Scientist: How does a binder grip a surface that mixes greasy side chains, exposed backbone and charges of both signs? Our target is a DUF86 domain-containing protein from Cyanobacteriota.

Target: MNSREAGYLWDMVEAITNIQEFIQDISLEEYSKSLLLQSAVERQLEILGEAARRIPDTFQQKHTKIDWRGIIGLRNIISHQYDQVQPEIVWNIITVRLSPLLEQLQSLLPPLPQ

Starting minibinder: MSELSRLLRARWTPRLRRQVAQIRRGFAEELEEVRDAPEYESIARSFDEAIEEAYDPATLVEVYFRHLRRIERALAQ

Folding the sequences together gives this model.
């Protein structure tokens, strides 16, 4: 794994971690009423998908436990171009799918230098 | 579209209808990637059937990601 690929993987980890911090102790009801939280979460999901898209296909093919196409495809369901983004859809994604993904990404990365 | 699918859709709330529309539009963008593949019609039909049986955000999200994996497998051929 080269340093550029590691950088994109770290961008993915950071985006997920930010989302988890934003929604810590937050309910679906609170999330649904907060355009600020929704906007912040949606931006981090865009960053996550873009970082995944920049990882080479050869790397992705070696790590098939990660749902690369699903991650990259997030942009098509969080786009405000056609409809308002429904908060319950995003809530399901961020509460169900991100923790397993984070574990997989962390297993690919060395511990941070200290 | 099956008669069961039509009966299930009649029970959708306005909120569920908007959620379905969001998922359908997102999937339409992905489905274009396989418009020339022999799997196109099968994937499209499978998605249409699955989405009509949806009843909550969790089933909608699962349908979306499941069918993206089918698209990926078709492209890998």
């Amino acid at each position: 794994m080269n340093s550029r690929e590691a950088g994109y993987l770290w961008d993915m980890v950071e985006a997920i971690t930010n989302i988890q911090e934003f929604i810590q102790d937050i309910s679906l009801e609170e999330y649904s009423k907060s355009l600020l939280l929704q906007s912040a979460v949606e931006r981090q999901l865009e960053i996550l998908g873009e970082a995944a898209r920049r990882i080479p296909d050869t790397f992705q093919q070696k790590h098939t436990k990660i749902d690369w196409r699903g991650i990259i495809g997030l942009r098509n369901i969080i786009s405000h171009q056609y409809d308002q983004v429904q908060p319950e859809i995003v809530w399901n994604i961020i509460t169900v799918r991100l923790s397993p993904l984070l574990e997989q990404l962390q297993s690919l990365l060395p511990p941070l230098p200290q | 579209m099956s008669e069961l699918s039509r009966l299930l859709r009649a029970r959708w709330t306005p909120r569920l209808r908007r959620q379905v529309a969001q998922i359908r539009r997102g999937f339409a963008e992905e489905l274009e990637e396989v418009r020339d593949a022999p799997e196109y019609e099968s994937i499209a039909r499978s998605f249409d059937e699955a989405i009509e049986e949806a009843y909550d955000p969790a089933t909608l999200v699962e349908v979306y990601f499941r069918h993206l994996r089918r698209i990926e497998r078709a492209l890998a051929q």

Colleague: The binder approaches with helices 2 and 4. All structures and binding outcomes here are computed, not measured. Each round mutates the best design so far, the reference.

Scientist: If G26A and Y64F are made, does binding suffer?

Colleague: No, predicted binding improves, and this becomes the reference. On helix 2, glycine only grazes target N76 and I77, whereas alanine rests against both and adds a backbone hydrogen bond to N76. On helix 4, phenylalanine gives up tyrosine's bond to the target's G73 backbone but stays against I77. The added methyl may fill a gap, though neither mutation is isolated.

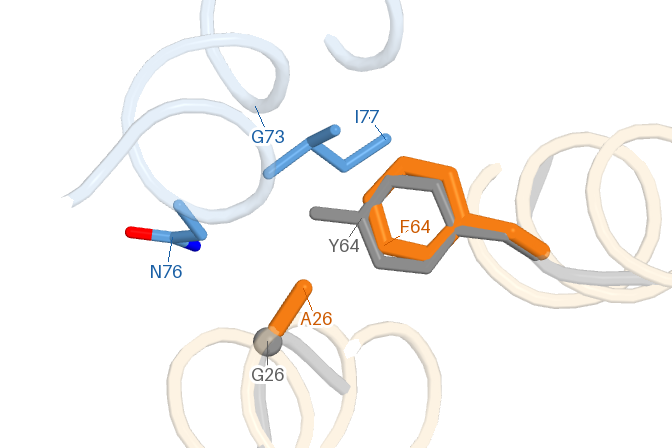
Y64F and G26A, with old side chains gray, new ones orange, and target G73, N76 and I77 blue. In every panel, a dashed line is a polar contact in that particular model; only those that persist from model to model count as bonds in the text.

Scientist: Should Q22L with P57Y be avoided?

Colleague: Yes, predicted binding drops sharply. Binder Q22 hydrogen-bonds to the backbone of target I77 and Q86, while binder P57 lies against target E88 and I89. Leucine cannot make those bonds, and tyrosine may be too bulky, but the variant has no reliable placement to inspect.

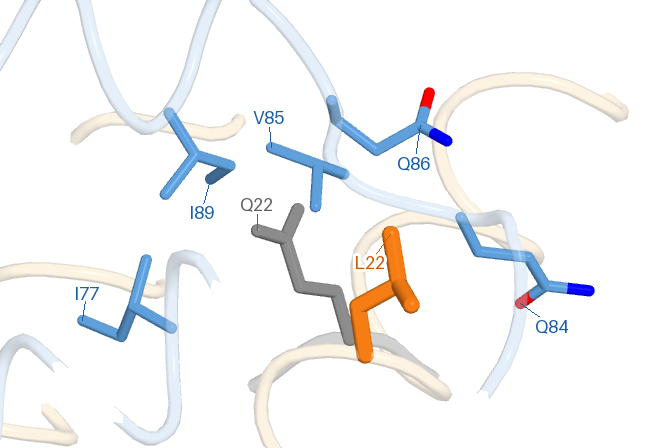
Q22L overlaid on the reference pose, near target I77, V85, Q86 and I89.

Scientist: Do L68N and E72Q make it bind any differently?

Colleague: Yes, more strongly in the prediction, so both carry forward. On helix 4, leucine hardly reaches the target, but asparagine settles against its R69 and G70. Glutamine trades glutamate's salt bridge with target R69 for hydrogen bonds to the backbone of I66, W68 and R69. Amides both donate and accept hydrogen bonds, which plausibly suits this exposed backbone.

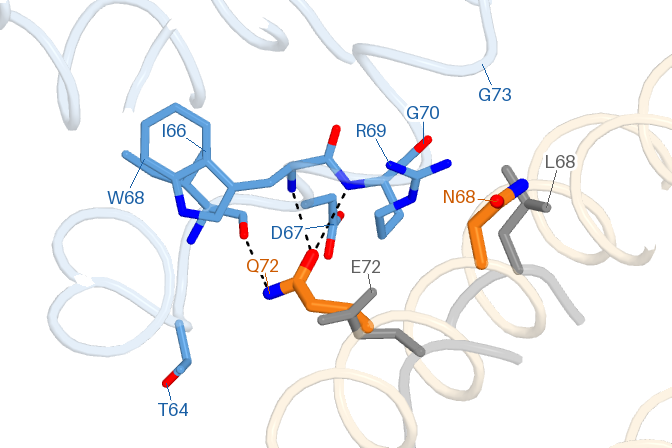
E72Q and L68N beside target I66, W68, R69 and G70.

Scientist: If we make E30D and P57A, does binding weaken?

Colleague: No, it is predicted to hold steady, and the reference stays. The shorter acid on helix 2 loses the salt bridge to target R69 and contact with G73, but keeps its hydrogen bond to N76. Alanine covers target E88 and I89 as proline does.

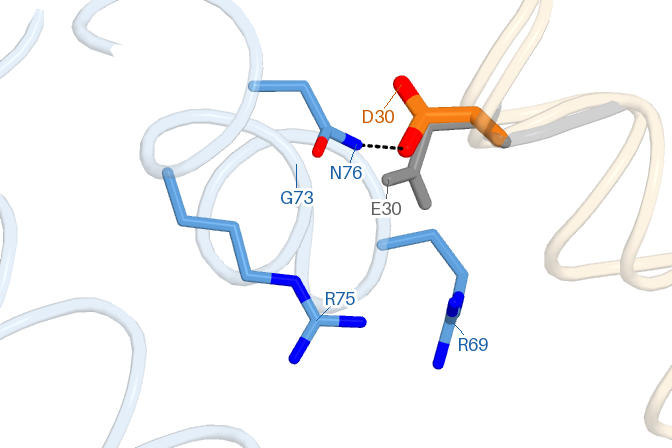
E30D near target R69, G73 and N76.

Scientist: Should we steer clear of A58G with N68Q?

Colleague: Yes, computed binding falls. Binder position 58 only brushes target N92 either way, and glutamine keeps asparagine's contacts with target R69 and G70. Nearby, binder F64 loses target G70, and binder F65 exchanges target D67 for I93. Glycine's flexibility or the longer amide may shift helix 4.

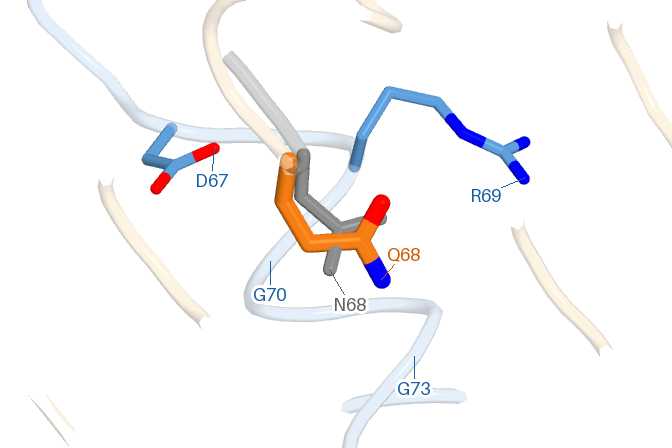
N68Q beside target R69 and G70.

Scientist: Would E30D and E33D change how it binds?

Colleague: Essentially no, by prediction, so neither is kept. Binder D30 retains target N76 but releases R69, while position 33, previously at the fringe, forms a salt bridge with that arginine. One acid may be covering for the other.

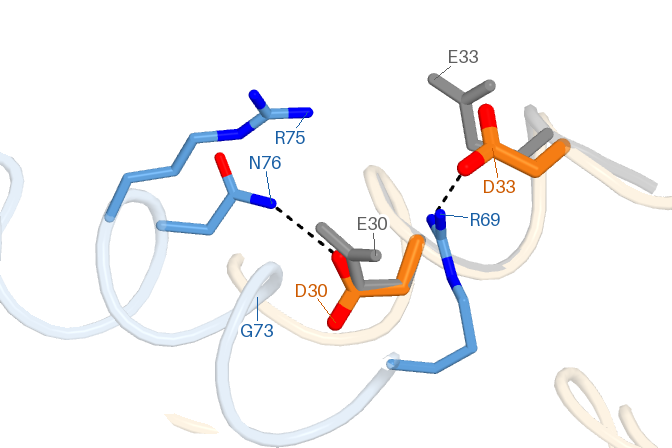
E30D and E33D near target R69, R75 and N76.

Scientist: If E30D comes with N68Q, does binding suffer?

Colleague: No, modelled binding holds level, and the reference stands. Binder Q68 still meets target R69 and G70. Binder D30 keeps its bond to target N76, and both it and binder E33 now pair with target R69 and R75. Those extra salt bridges might offset a cost from glutamine.

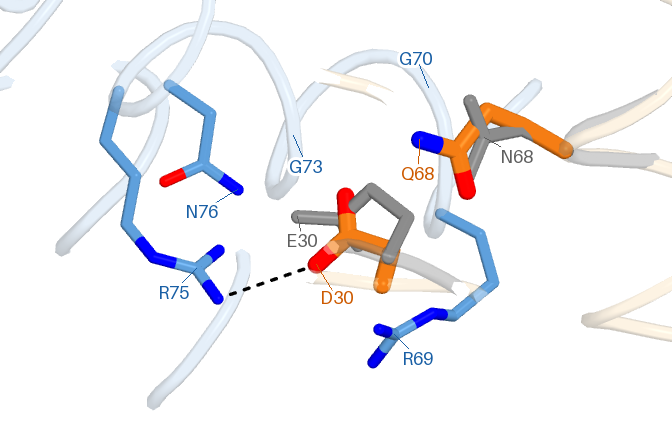
E30D and N68Q with target R69, G70, R75 and N76.

Scientist: Should P57A with N68Q be avoided?

Colleague: Yes, expected binding declines. Both positions keep their partners, but binder F64 again loses target G70, and binder F65 loses target D67 and L74, despite gains along helix 2. N68Q is common to both rounds showing this shift, which casts suspicion on it without isolating it.

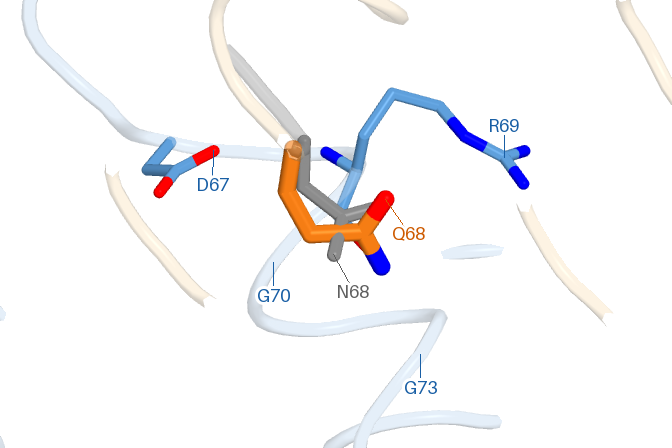
N68Q near target D67, R69 and G70.

Scientist: Does it bind any differently with Q22I and A26L?

Colleague: Yes, far more weakly, as modelled. Isoleucine touches target D83 but forfeits glutamine's backbone bonds. Leucine keeps alanine's partners and reaches target Y82, yet binder I23, E29 and E30 each lose packing. Lost bonds and added bulk may together unseat helix 2.

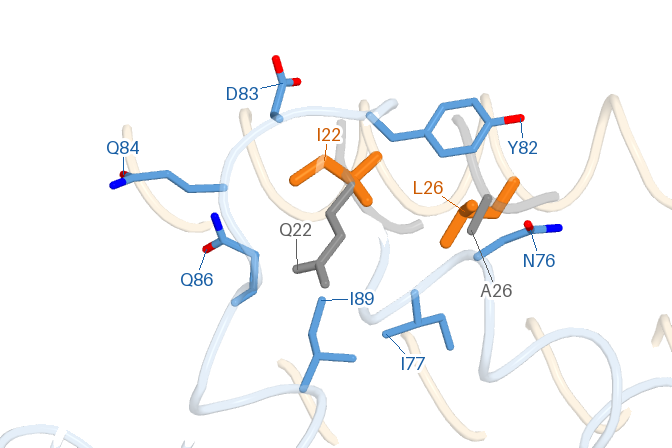
Q22I and A26L among target N76, I77, Y82, D83 and Q86.

Scientist: If V61R and E62P go in, is binding hurt?

Colleague: Yes, severely in the prediction, with no dependable bound arrangement. Binder V61 nestles among target I89, N92, I93 and R97, while binder E62 only skims R97. Arginine would bring a long, charged chain into a largely greasy spot beside another arginine, and proline may disrupt helix 4.

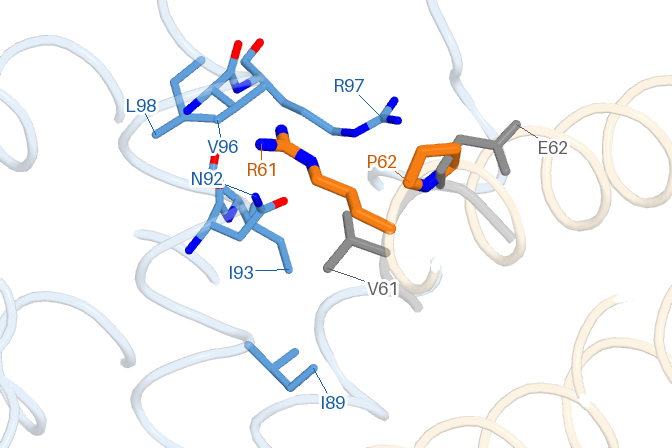
V61R and E62P overlaid on the reference pose, near target I89, N92, I93 and R97.

Scientist: Are E62D and F64Y a pair to avoid?

Colleague: Not necessarily; they are predicted to be neutral, and the reference is unchanged. Either acid scarcely meets target R97. Tyrosine regains its bond to the target's G73 backbone and keeps I77, but gives up packing against G70 and G73. That may be an even trade, so losing G70 need not be costly in itself.

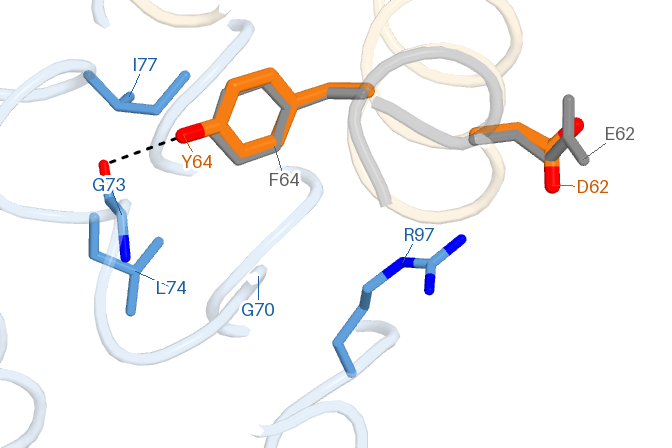
F64Y and E62D with target G70, G73, I77 and R97.

Scientist: Would V61Y and F65W alter binding?

Colleague: Yes, it is predicted to be much weaker. Binder F65 lies across target D67, G70, L74 and R97, next to the patch that valine occupies. Enlarging both side chains probably overfills the space, though the new contacts are too uncertain to read.

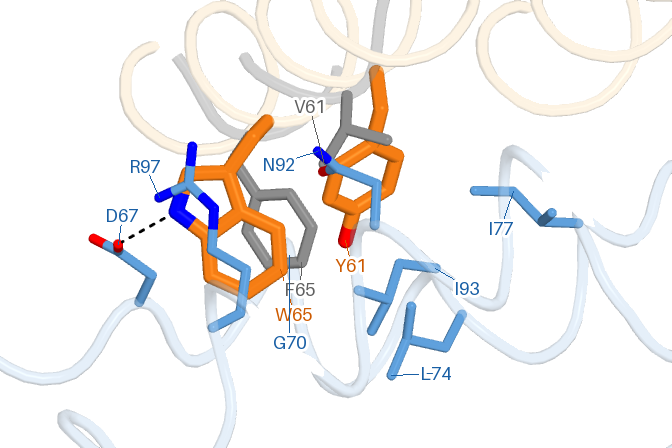
F65W and V61Y near target G70, L74, I93 and R97.

Scientist: If the binder takes Q22H and R69P, does binding suffer?

Colleague: Yes, computed binding falls steeply. Histidine keeps the backbone bond to target I77 but loses the one to Q86. The binder's own R69 bonds to the target's T64 backbone and forms a salt bridge with D67. Proline does neither and may also bend helix 4.

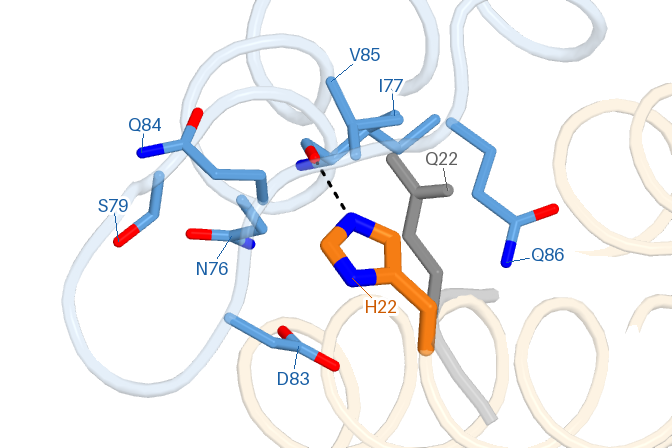
Q22H beside target I77, V85 and Q86.

Scientist: Should we avoid Q22F with F65Y?

Colleague: Yes, predicted binding drops. Binder F22 touches target I77, D83, V85 and Q86, but cannot replace glutamine's hydrogen bonds. Binder Y65 loses target L74, perhaps because its hydroxyl suits that nonpolar spot poorly. Either mutation could be responsible.

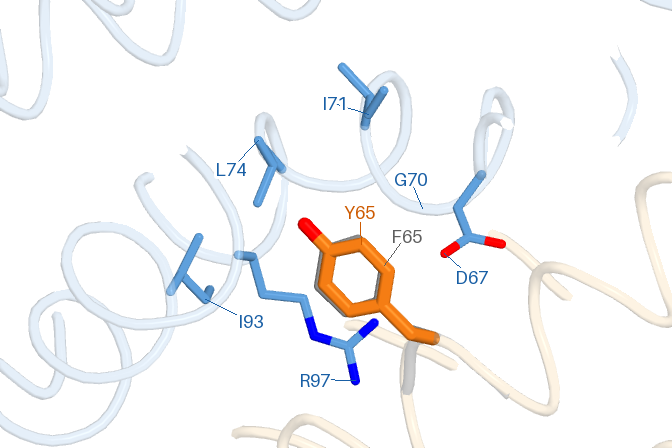
F65Y among target D67, G70, L74 and R97.

Scientist: Do E62R and F64L make any difference to binding?

Colleague: Yes, it is expected to be far weaker, and the binder cannot be placed with confidence. Leucine lacks the flat ring that covers target G70, G73 and I77. Arginine replaces a marginal acid near target R97 and could introduce repulsion.

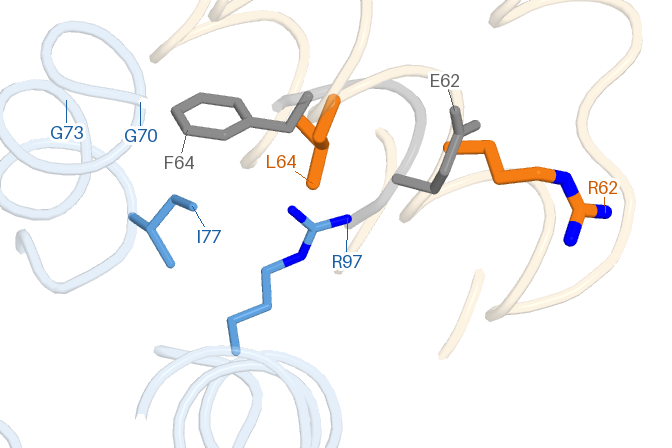
F64L and E62R overlaid on the reference pose, near target G70, G73, I77 and R97.

Scientist: If E30T and V61Y are made, does binding weaken?

Colleague: Yes, greatly, according to the prediction, and no trustworthy pose emerges. Threonine cannot form glutamate's salt bridge with target R69, but an earlier neutral round also loses that bridge. Tyrosine crowding target I89 and I93 therefore seems the likelier cause.

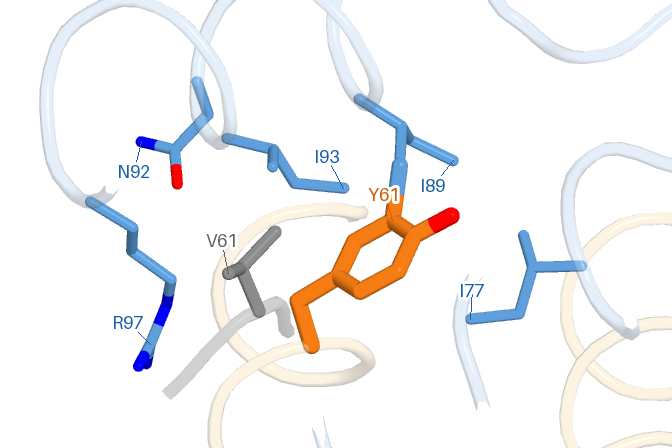
V61Y near target I89, N92, I93 and R97.

Scientist: Which design comes out best?

Colleague: The one carrying G26A, Y64F, L68N and E72Q. It is predicted to bind far better than the start, with a confidently modelled interface.

Final sequence: MSELSRLLRARWTPRLRRQVAQIRRAFAEELEEVRDAPEYESIARSFDEAIEEAYDPATLVEVFFRHNRRIQRALAQ

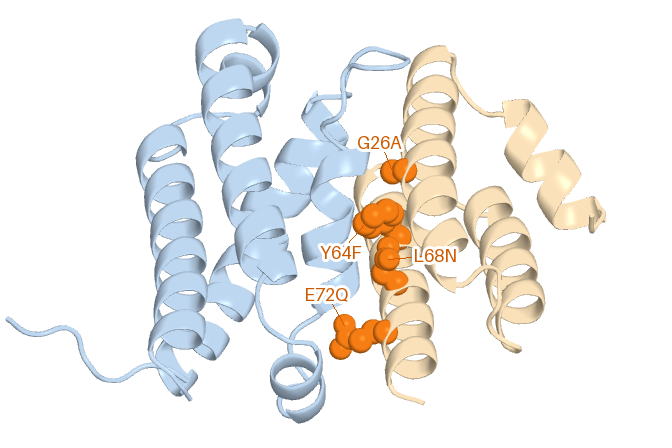
The final complex, with target pale blue, binder pale orange, and side chains that differ from the start as orange spheres.

Scientist: So what does this target want from a binder?

Colleague: On helix 2, the predictions favor glutamine at 22 to bond with target backbone, and a small alanine at 26 against target N76 and I77. Either acid serves at binder position 30.

On helix 4, they favor compact valine at 61 against the target's isoleucines, an aromatic ring at 64, and phenylalanine at 65. Further along, they favor polar side chains: binder N68 against target G70, binder R69 pairing with target D67, and binder Q72 bonding to backbone.

Because the mutations come in pairs, individual preferences remain inferences. Still, the predictions argue against replacing the amide at 22, adding bulk at 26, 61 or 65, placing positive charge near target R97, or putting proline in the middle of helix 4.